Biochemist: The target is a bacterial DUF5655 domain-containing protein: MEFFATTALPASAQDLQRRLTIGELPRWCASIEKVLSDERTSGEIYCVWGTFQVRREDLCNGVRFSLPHCPNALQWTVTTGHQPEPRHTVIHATINRTEQDRDFIDSIRQFVDDWKTGLERHW

The starting design is an 84-residue minibinder: NKEAEKYKKELEEALKDIKDEGFIKSARRFLDVIIDWRQGKSKKSKEDYKKRAKAMMLMQPGGEVSEEQLSKVHNFFISVLDDN

Predicted structure:
């Protein structure tokens, strides 16, 4: 399953890489309530689904986050520079399921929408 | 607070045979959130917390916590949310 949100955010890939740190995750996404640790490429967060280890990777066009111990393999990217709208930022989340509980699916949509809202309000 | 201590003891009983430390940590933190809500520290609805409880049960590592153990903990959270 894939989930998308977009925003007309004037950000370069380098801006995304500089600002989207593990430690600032609650600023960018309200569904992430607390950062328990930040070691740059790994850390631990408390979010609406519980406490998870998180990984962070730079991409050529932005940043990737993943939950390596999540049974649904939740990961998401925040990227820019995509044609035909290279000045839009794209939030893209995936899970490794083709079907899942409706309330759980709604929680992932809310997570993605929280990223869009956070970027629009705090950038 | 006697109410908070009661709920914490009940949660520890529901968790006693569970070995998954990540799940135990998640459950304890969620109870603190529910206690804060019961004390009026949150404007979110009871229904919002019930959905969150279900979503948390679905994010568990496969096989390390049984469906019976997950159901027991889930039912505990629902009972706290529905308690007067």
């Amino acid at each position: 399953m894939e989930f998308f949100a977009t925003t007309a955010l004037p950000a370069s890939a380098q801006d995304l890489q500089r600002r989207l740190t593990i430690g600032e995750l609650p600023r960018w996404c309200a569904s992430i309530e607390k950062v328990l640790s930040d070691e740059r490429t790994s850390g631990e967060i408390y979010c609406v689904w519980g406490t998870f280890q998180v990984r962070r990777e730079d991409l050529c066009n932005g940043v990737r986050f993943s939950l390596p111990h999540c049974p649904n393999a939740l990961q998401w990217t925040v990227t820019t520079g995509h044609q035909p709208e290279p000045r839009h930022t794209v939030i893209h989340a995936t899970i490794n399921r083709t079907e899942q509980d409706r309330d759980f699916i709604d929680s992932i949509r809310q997570f993605v929408d929280d990223w869009k809202t956070g970027l629009e309000r705090h950038w | 607070n006697k109410e908070a201590e009661k709920y914490k003891k009940e949660l520890e009983e529901a968790l006693k045979d569970i070995k998954d430390e990540g799940f135990i940590k998640s459950a304890r933190r969620f109870l603190d959130v529910i206690i804060d809500w019961r004390q009026g520290k949150s404007k979110k609805s009871k229904e919002d917390y019930k959905k969150r409880a279900k979503a948390m049960m679905l994010m568990q590592p496969g096989g390390e916590v049984s469906e019976e153990q997950l159901s027991k903990v889930h039912n505990f959270f629902i009972s706290v949310l529905d308690d007067n």

Where do they meet?

Structural biologist: Binder helices 2 and 3 face a hydrophobic target patch that includes Tyr46, Trp49, Phe52 and Phe104, bordered by acidic Glu33, Glu44, Asp101 and Asp103. None of these binders has been made or tested; all structures and outcomes are predictions. Each design is compared with the template, the best binder so far.

Biochemist: Take Ser26Leu, Arg29Lys, Arg52Ala and Lys54Ala. In helix 2, Ser26 hydrogen-bonds to target Thr51 and Arg29 touches target Tyr46. In helix 3, Arg52 pairs with target Glu33, and Lys54 with target Asp101 and Asp103. What is the expected effect?

Structural biologist: Much weaker predicted binding, with no reliable pose. Removing the salt bridges is a plausible cause, though the edits cannot be separated.

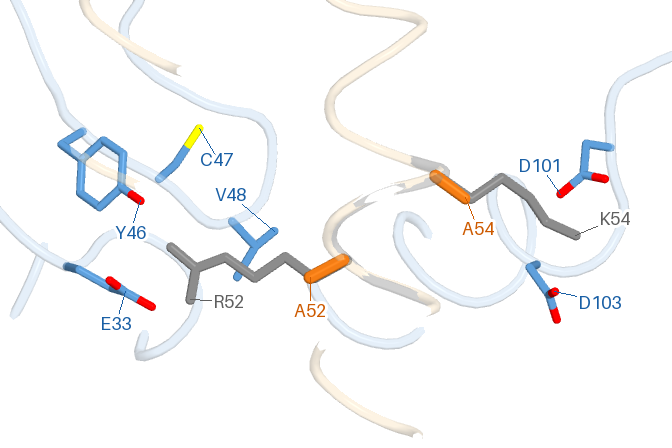
Arg52Ala and Lys54Ala are overlaid on the template's pose, with old side chains gray, new ones orange, and target residues including Glu33, Asp101 and Asp103 blue. In every panel, a dashed line is a polar contact in that particular model; the text follows the consensus of the predictions, so the two can differ.

Biochemist: Binder Arg29 rests on target Leu36 and Tyr46, near Lys34. Does Arg29Leu alone undermine what the template does well?

Structural biologist: No, it builds on it, with a large predicted gain. Leucine still meets Tyr46, and binder Gly22 gains a backbone hydrogen bond to target Thr51. Removing a positive charge beside Lys34 probably relieves repulsion. This becomes the template.

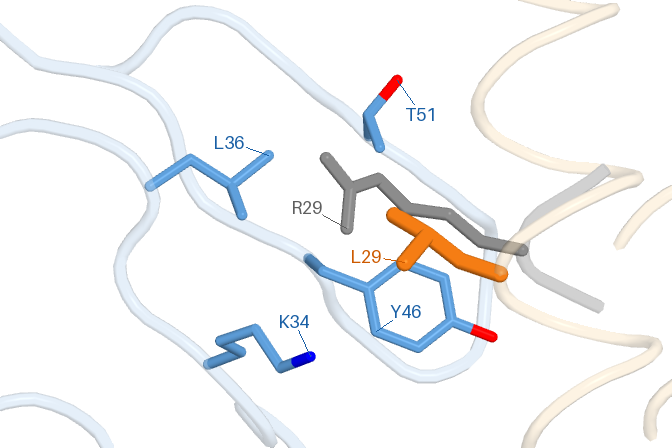
Arg29Leu is shown with target Lys34, Leu36, Tyr46 and Thr51.

Biochemist: Next come Lys25Trp, Leu29Val, Arg52Val and Pro61Trp. Lys25 and Arg52 pair with target Glu44 and Glu33, Leu29 touches target Tyr46, and loop residue Pro61 grazes target Pro71. Might this bind more poorly?

Structural biologist: Yes, far poorer binding is expected, and the binder's placement is uncertain. Hydrophobic side chains cannot replace those charge pairs, which may explain it.

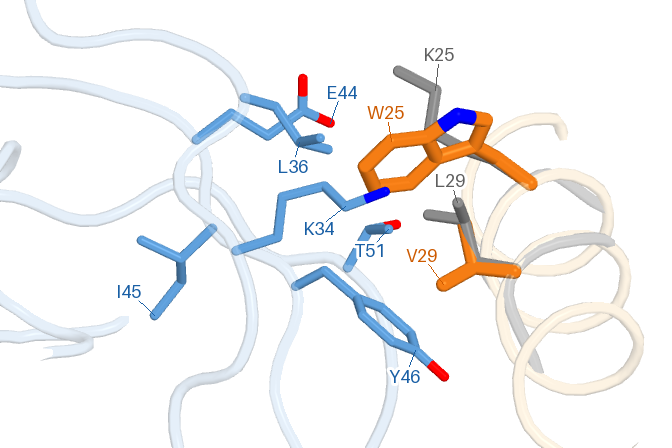
Lys25Trp and Leu29Val are overlaid on the template's pose near target Leu36, Glu44 and Tyr46.

Biochemist: In helix 3, Lys54 bridges the target aspartates, Met56 touches target Trp49, and Met59 nestles among target Trp49, Phe52, Cys70 and Phe104. Would Lys54Arg, Met56Tyr and Met59Phe be preferred over the template?

Structural biologist: No, the template is predicted to bind far better. The new residues keep those partners, but binder Val33 loses target Tyr46, and binder Leu58 loses target Phe104. The bulkier rings may shift the helices.

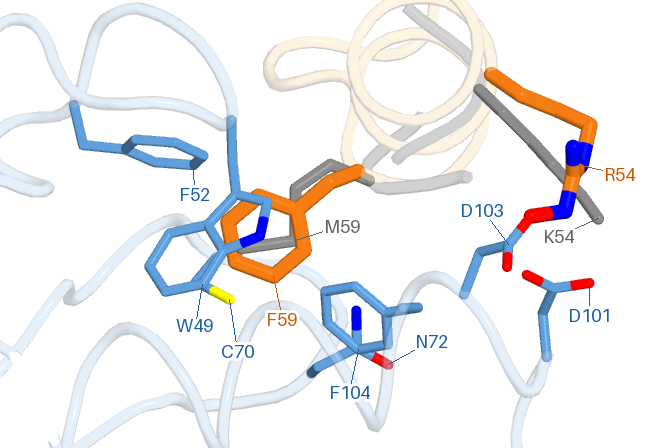
Met59Phe and Lys54Arg appear with target Trp49, Phe52, Asp101, Asp103 and Phe104.

Biochemist: Consider Lys25Tyr, Lys54Asn, Met59Leu and Pro61Phe. Both lysines form salt bridges, Met59 sits among the target's aromatics, and Pro61 hardly makes contact. What effect should we expect?

Structural biologist: Binding is expected to fall sharply. No dependable pose emerges, so lost charge pairing and a poor fit for branched leucine are only possibilities.

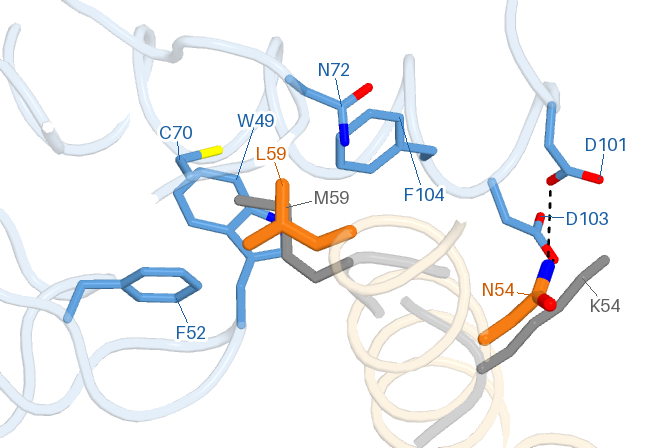
Met59Leu and Lys54Asn appear with target Trp49, Phe52, Asp101 and Asp103.

Biochemist: Binder Leu29 and Arg52 both contact target Tyr46, while binder Leu58 lies against target Asp101 and Phe104. Do Leu29Trp, Arg52Ala and Leu58Tyr undermine that interface?

Structural biologist: Yes, severely, according to the prediction. The new contacts cannot be trusted, but losing Arg52 is a recurring suspect, since it supplies both a salt bridge and a hydrogen bond to Tyr46.

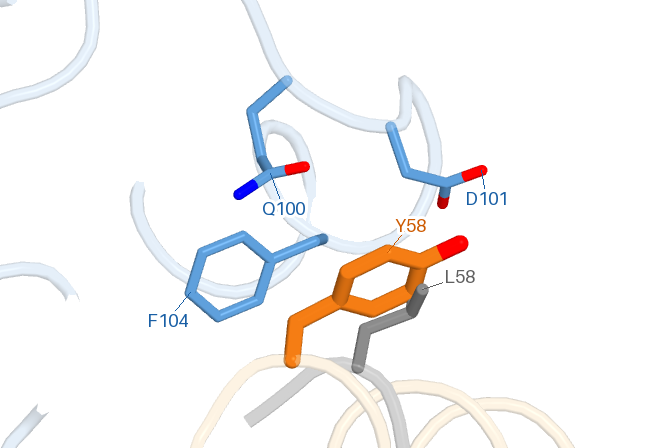
Leu58Tyr is shown with target Gln100, Asp101 and Phe104.

Biochemist: Ser26Thr, Leu29Arg, Arg52Tyr and Leu58Ile change those same positions, plus the serine bonded to target Thr51. Might binding be poorer?

Structural biologist: Yes, it is predicted to be much poorer, without a settled pose. This probably restores the repulsion near target Lys34 while sacrificing the attraction to target Glu33.

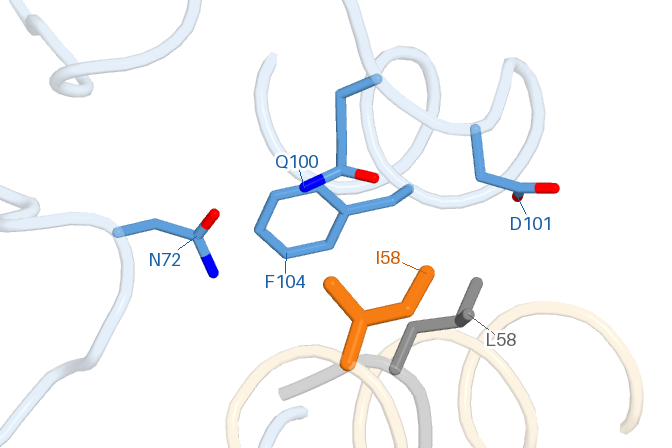
Leu58Ile is shown with target Asn72, Asp101 and Phe104.

Biochemist: Now Phe30Ile, Arg52Leu, Met59Arg and Pro61Lys. Phe30's backbone bonds to target Tyr46; the others meet the target at Glu33, the aromatic cluster and, faintly, Pro71. Would this design be preferred?

Structural biologist: No, the prediction strongly favors the template and leaves this design's position unresolved. Besides the loss of Arg52, burying a charge at position 59 is probably costly.

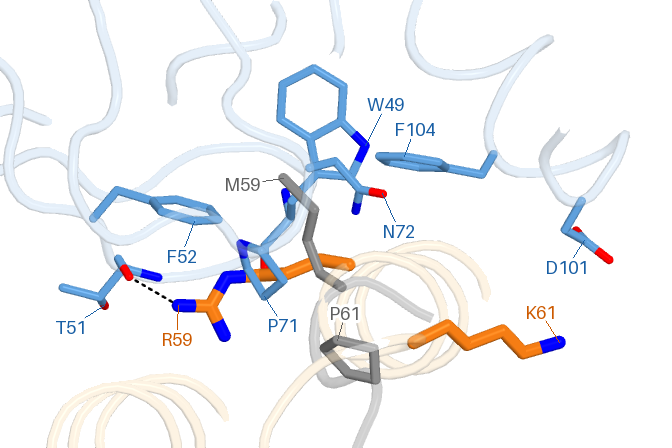
Met59Arg and Pro61Lys appear with target Trp49, Phe52, Pro71 and Phe104.

Biochemist: Binder Leu29 and Met56 lean on target Tyr46 and Trp49, and binder Lys51 skims target Asp103. How should Leu29Ile, Lys51Glu and Met56Arg affect binding?

Structural biologist: They are expected to diminish it greatly. There is no credible pose to inspect, but glutamate may repel Asp103, and arginine may suit Trp49's surroundings poorly.

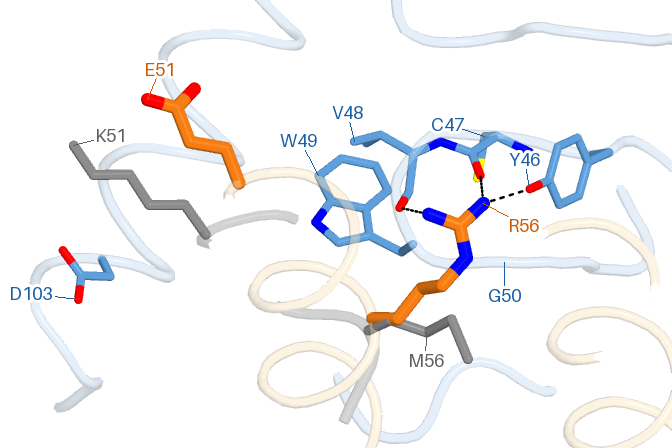
Met56Arg and Lys51Glu appear with target Val48, Trp49 and Asp103.

Biochemist: Binder Lys25, Met56 and Leu58 meet target Glu44, Trp49 and Phe104, respectively. Do Lys25Phe, Met56Phe and Leu58Phe undermine the template's strengths?

Structural biologist: Yes, the predicted loss is large. The rings reach additional target residues, including Leu36, Gly50 and Gln100, but the Glu44 salt bridge disappears, as does binder Gly22's bond to target Thr51. Extra packing apparently fails to compensate.

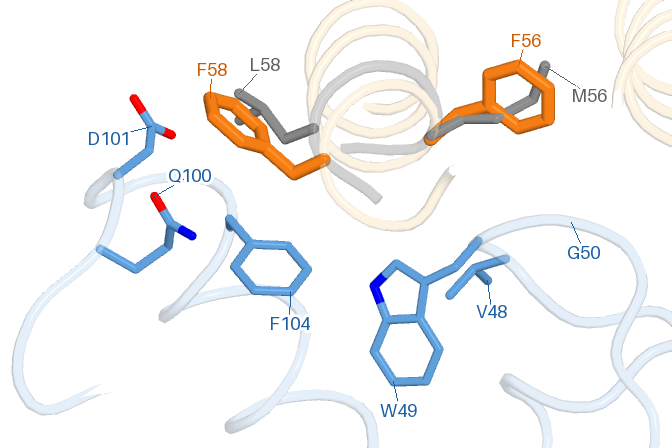
Leu58Phe and Met56Phe appear with target Trp49, Gly50, Gln100 and Phe104.

Biochemist: Leu29Tyr changes only the leucine lying against target Tyr46. Might it bind more poorly?

Structural biologist: Yes, poorer binding is expected. Tyrosine still touches Tyr46, but binder Val33 no longer does. The larger ring may prevent the two binder residues from sharing that surface.

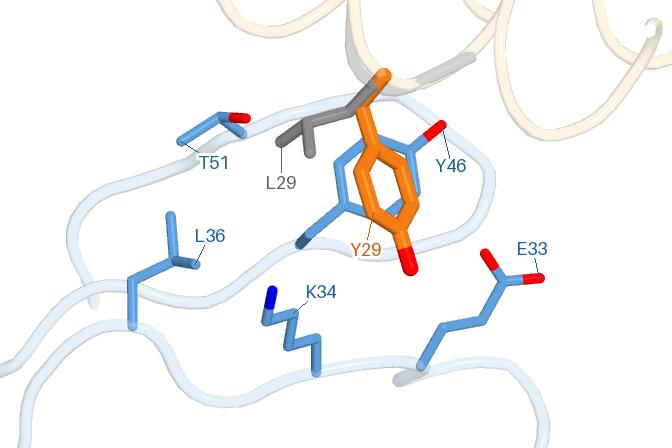
Leu29Tyr is shown with target Lys34, Leu36 and Tyr46.

Biochemist: Would Lys25Tyr, Leu29Tyr and Lys54His be preferred? The original residues engage target Glu44, Tyr46 and the aspartate pair, respectively.

Structural biologist: No, the template's predicted binding is far better. Tyr25 touches target Leu36, Tyr29 keeps target Tyr46, and His54 hydrogen-bonds to target Asp103. However, both lysines' salt bridges vanish, along with the contacts from binder Gly22, Phe30 and Val33. Those losses probably add up.

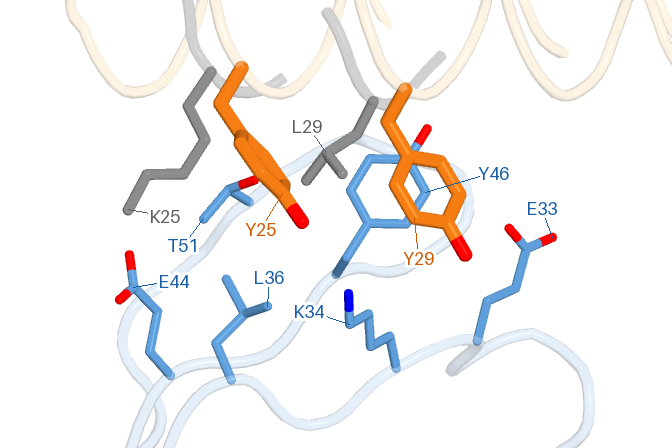
Lys25Tyr and Leu29Tyr appear with target Leu36, Glu44 and Tyr46.

Biochemist: Take Val33Met, Lys51Tyr, Met56Phe and Leu58Lys. In order, the old residues touch target Tyr46, Asp103 lightly, Trp49 and Phe104. What is the expected effect?

Structural biologist: A steep predicted drop, despite new salt bridges from binder Lys58 to target Asp101 and binder Lys44 to target Glu33. Phe56 trades target Trp49 for Gly50, and binder Gly22 and Phe30 lose their backbone hydrogen bonds. New charge pairs seemingly cannot offset a disturbed fit.

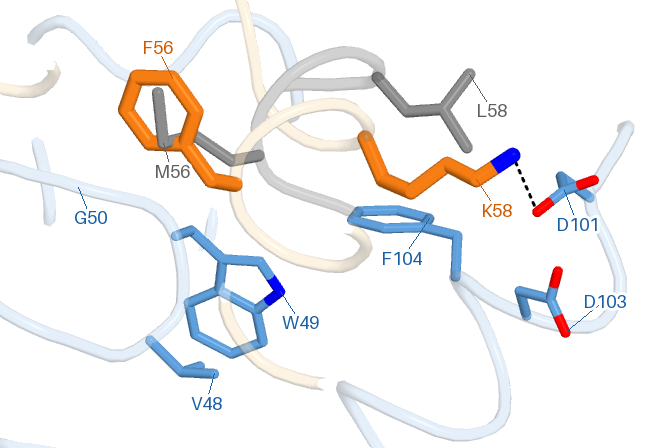
Leu58Lys and Met56Phe appear with target Trp49, Gly50, Asp101 and Phe104.

Biochemist: Binder Ser26 bonds to target Thr51, binder Phe30 and Val33 contact target Tyr46, and binder Leu58 meets target Phe104. Do Ser26Asn, Phe30Tyr, Val33Arg and Leu58Val undermine this?

Structural biologist: Yes, computed binding is far weaker, with no clear docking arrangement. Larger polar residues may crowd helix 2's contact face, but no contacts confirm that.

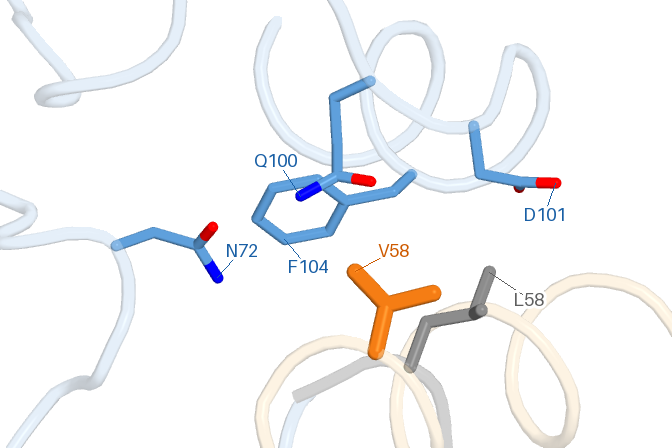
Leu58Val is shown with target Asn72, Asp101 and Phe104.

Biochemist: In helix 3, Ala55 just reaches target Trp49, Phe104 and Ser107, Leu58 rests on target Asp101 and Phe104, and Gln60 has no consistent partner. Might Ala55Thr, Leu58Phe and Gln60Phe weaken binding?

Structural biologist: No, much better binding is predicted, and this becomes the template. Thr55 settles against target Asp103, Phe104 and Ser107. Phe58 adds target Gln100 and a backbone hydrogen bond to target Asn72, while Phe60 reaches target Phe52. Filling underused space probably helps, though no single edit can take the credit. Leu58Phe also featured in a design that fared badly.

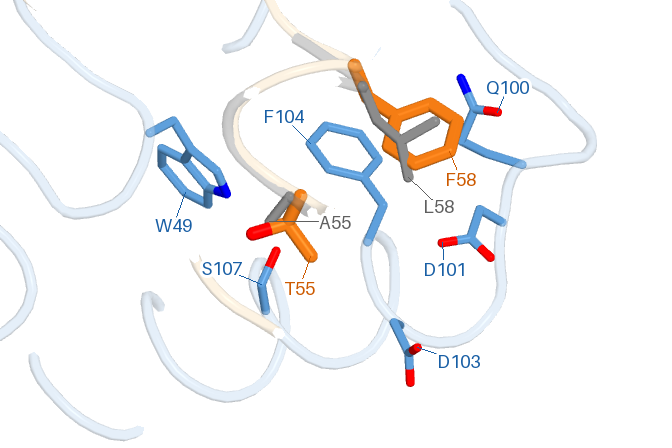
Leu58Phe and Ala55Thr appear with target Gln100, Asp103, Phe104 and Ser107.

Biochemist: Consider Gly22Tyr, Asp48Tyr, Phe60Trp and Pro61Ala. Gly22's backbone bonds to target Thr51, Asp48 in helix 3 lacks a steady partner, Phe60 touches target Phe52, and Pro61 grazes target Pro71. Would this be preferred?

Structural biologist: Yes, it is predicted to bind better, so the edits are kept. Tyr22 spreads across target Glu44, Thr51, Phe52, Gln53 and His69. Trp60 contacts target Phe52 and Pro71 and hydrogen-bonds to target Trp49's backbone, while Tyr48 and Ala61 make only glancing contact. Binder Met59 gains a backbone bond to target Asn72. Together these gains probably outweigh losing binder Ser26's bond to the target Thr51 side chain and binder Phe58's contact with target Gln100.

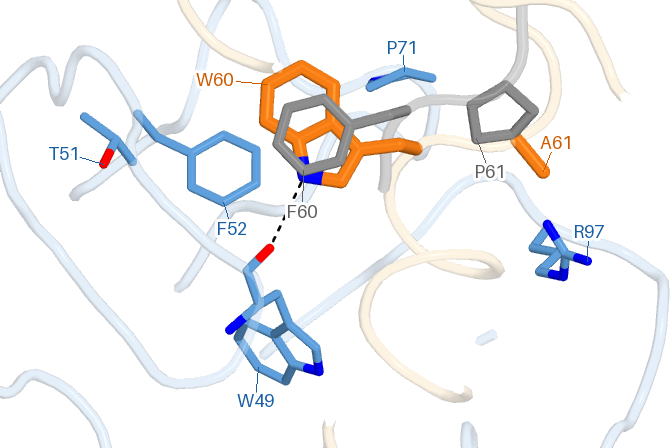
Phe60Trp and Pro61Ala appear with target Trp49, Phe52, Pro71 and Arg97.

Biochemist: Which design is best overall?

Structural biologist: That one, which is predicted to bind far better than the start. It carries Gly22Tyr, Arg29Leu, Asp48Tyr, Ala55Thr, Leu58Phe, Gln60Trp and Pro61Ala: NKEAEKYKKELEEALKDIKDEYFIKSARLFLDVIIDWRQGKSKKSKEYYKKRAKTMMFMWAGGEVSEEQLSKVHNFFISVLDDN

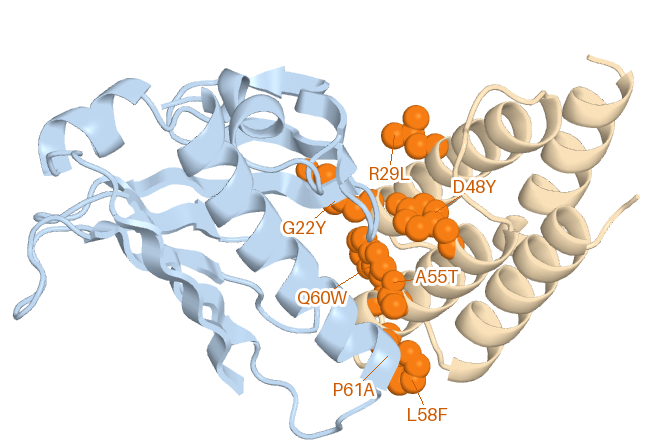
The final complex shows the target in pale blue and the binder in pale orange, with side chains that differ from the start as orange spheres.

Biochemist: So what does this target want from a binder?

Structural biologist: On helix 2, the predictions favor a medium-sized, uncharged leucine at 29, sharing target Tyr46 with binder Val33. That is the only position isolated by single edits. The favored design also has a broad aromatic at 22, lysine at 25 for target Glu44, and a small hydrogen-bonding serine at 26.

On helix 3, they favor Arg52 and Lys54 facing the target's acids, and flexible Met56 and Met59 against target Trp49. Around these, a compact threonine at 55 and aromatics at 58 and 60 extend the packing onto target Phe104 and Phe52.

They disfavor arginine or tyrosine at 29. Less certainly, since those edits came in groups, they argue against replacing Lys25, Arg52 or Lys54, or putting rings or charges at 56 and 59. Added bulk fares best where the surface is underused and the existing salt bridges and methionines stay in place.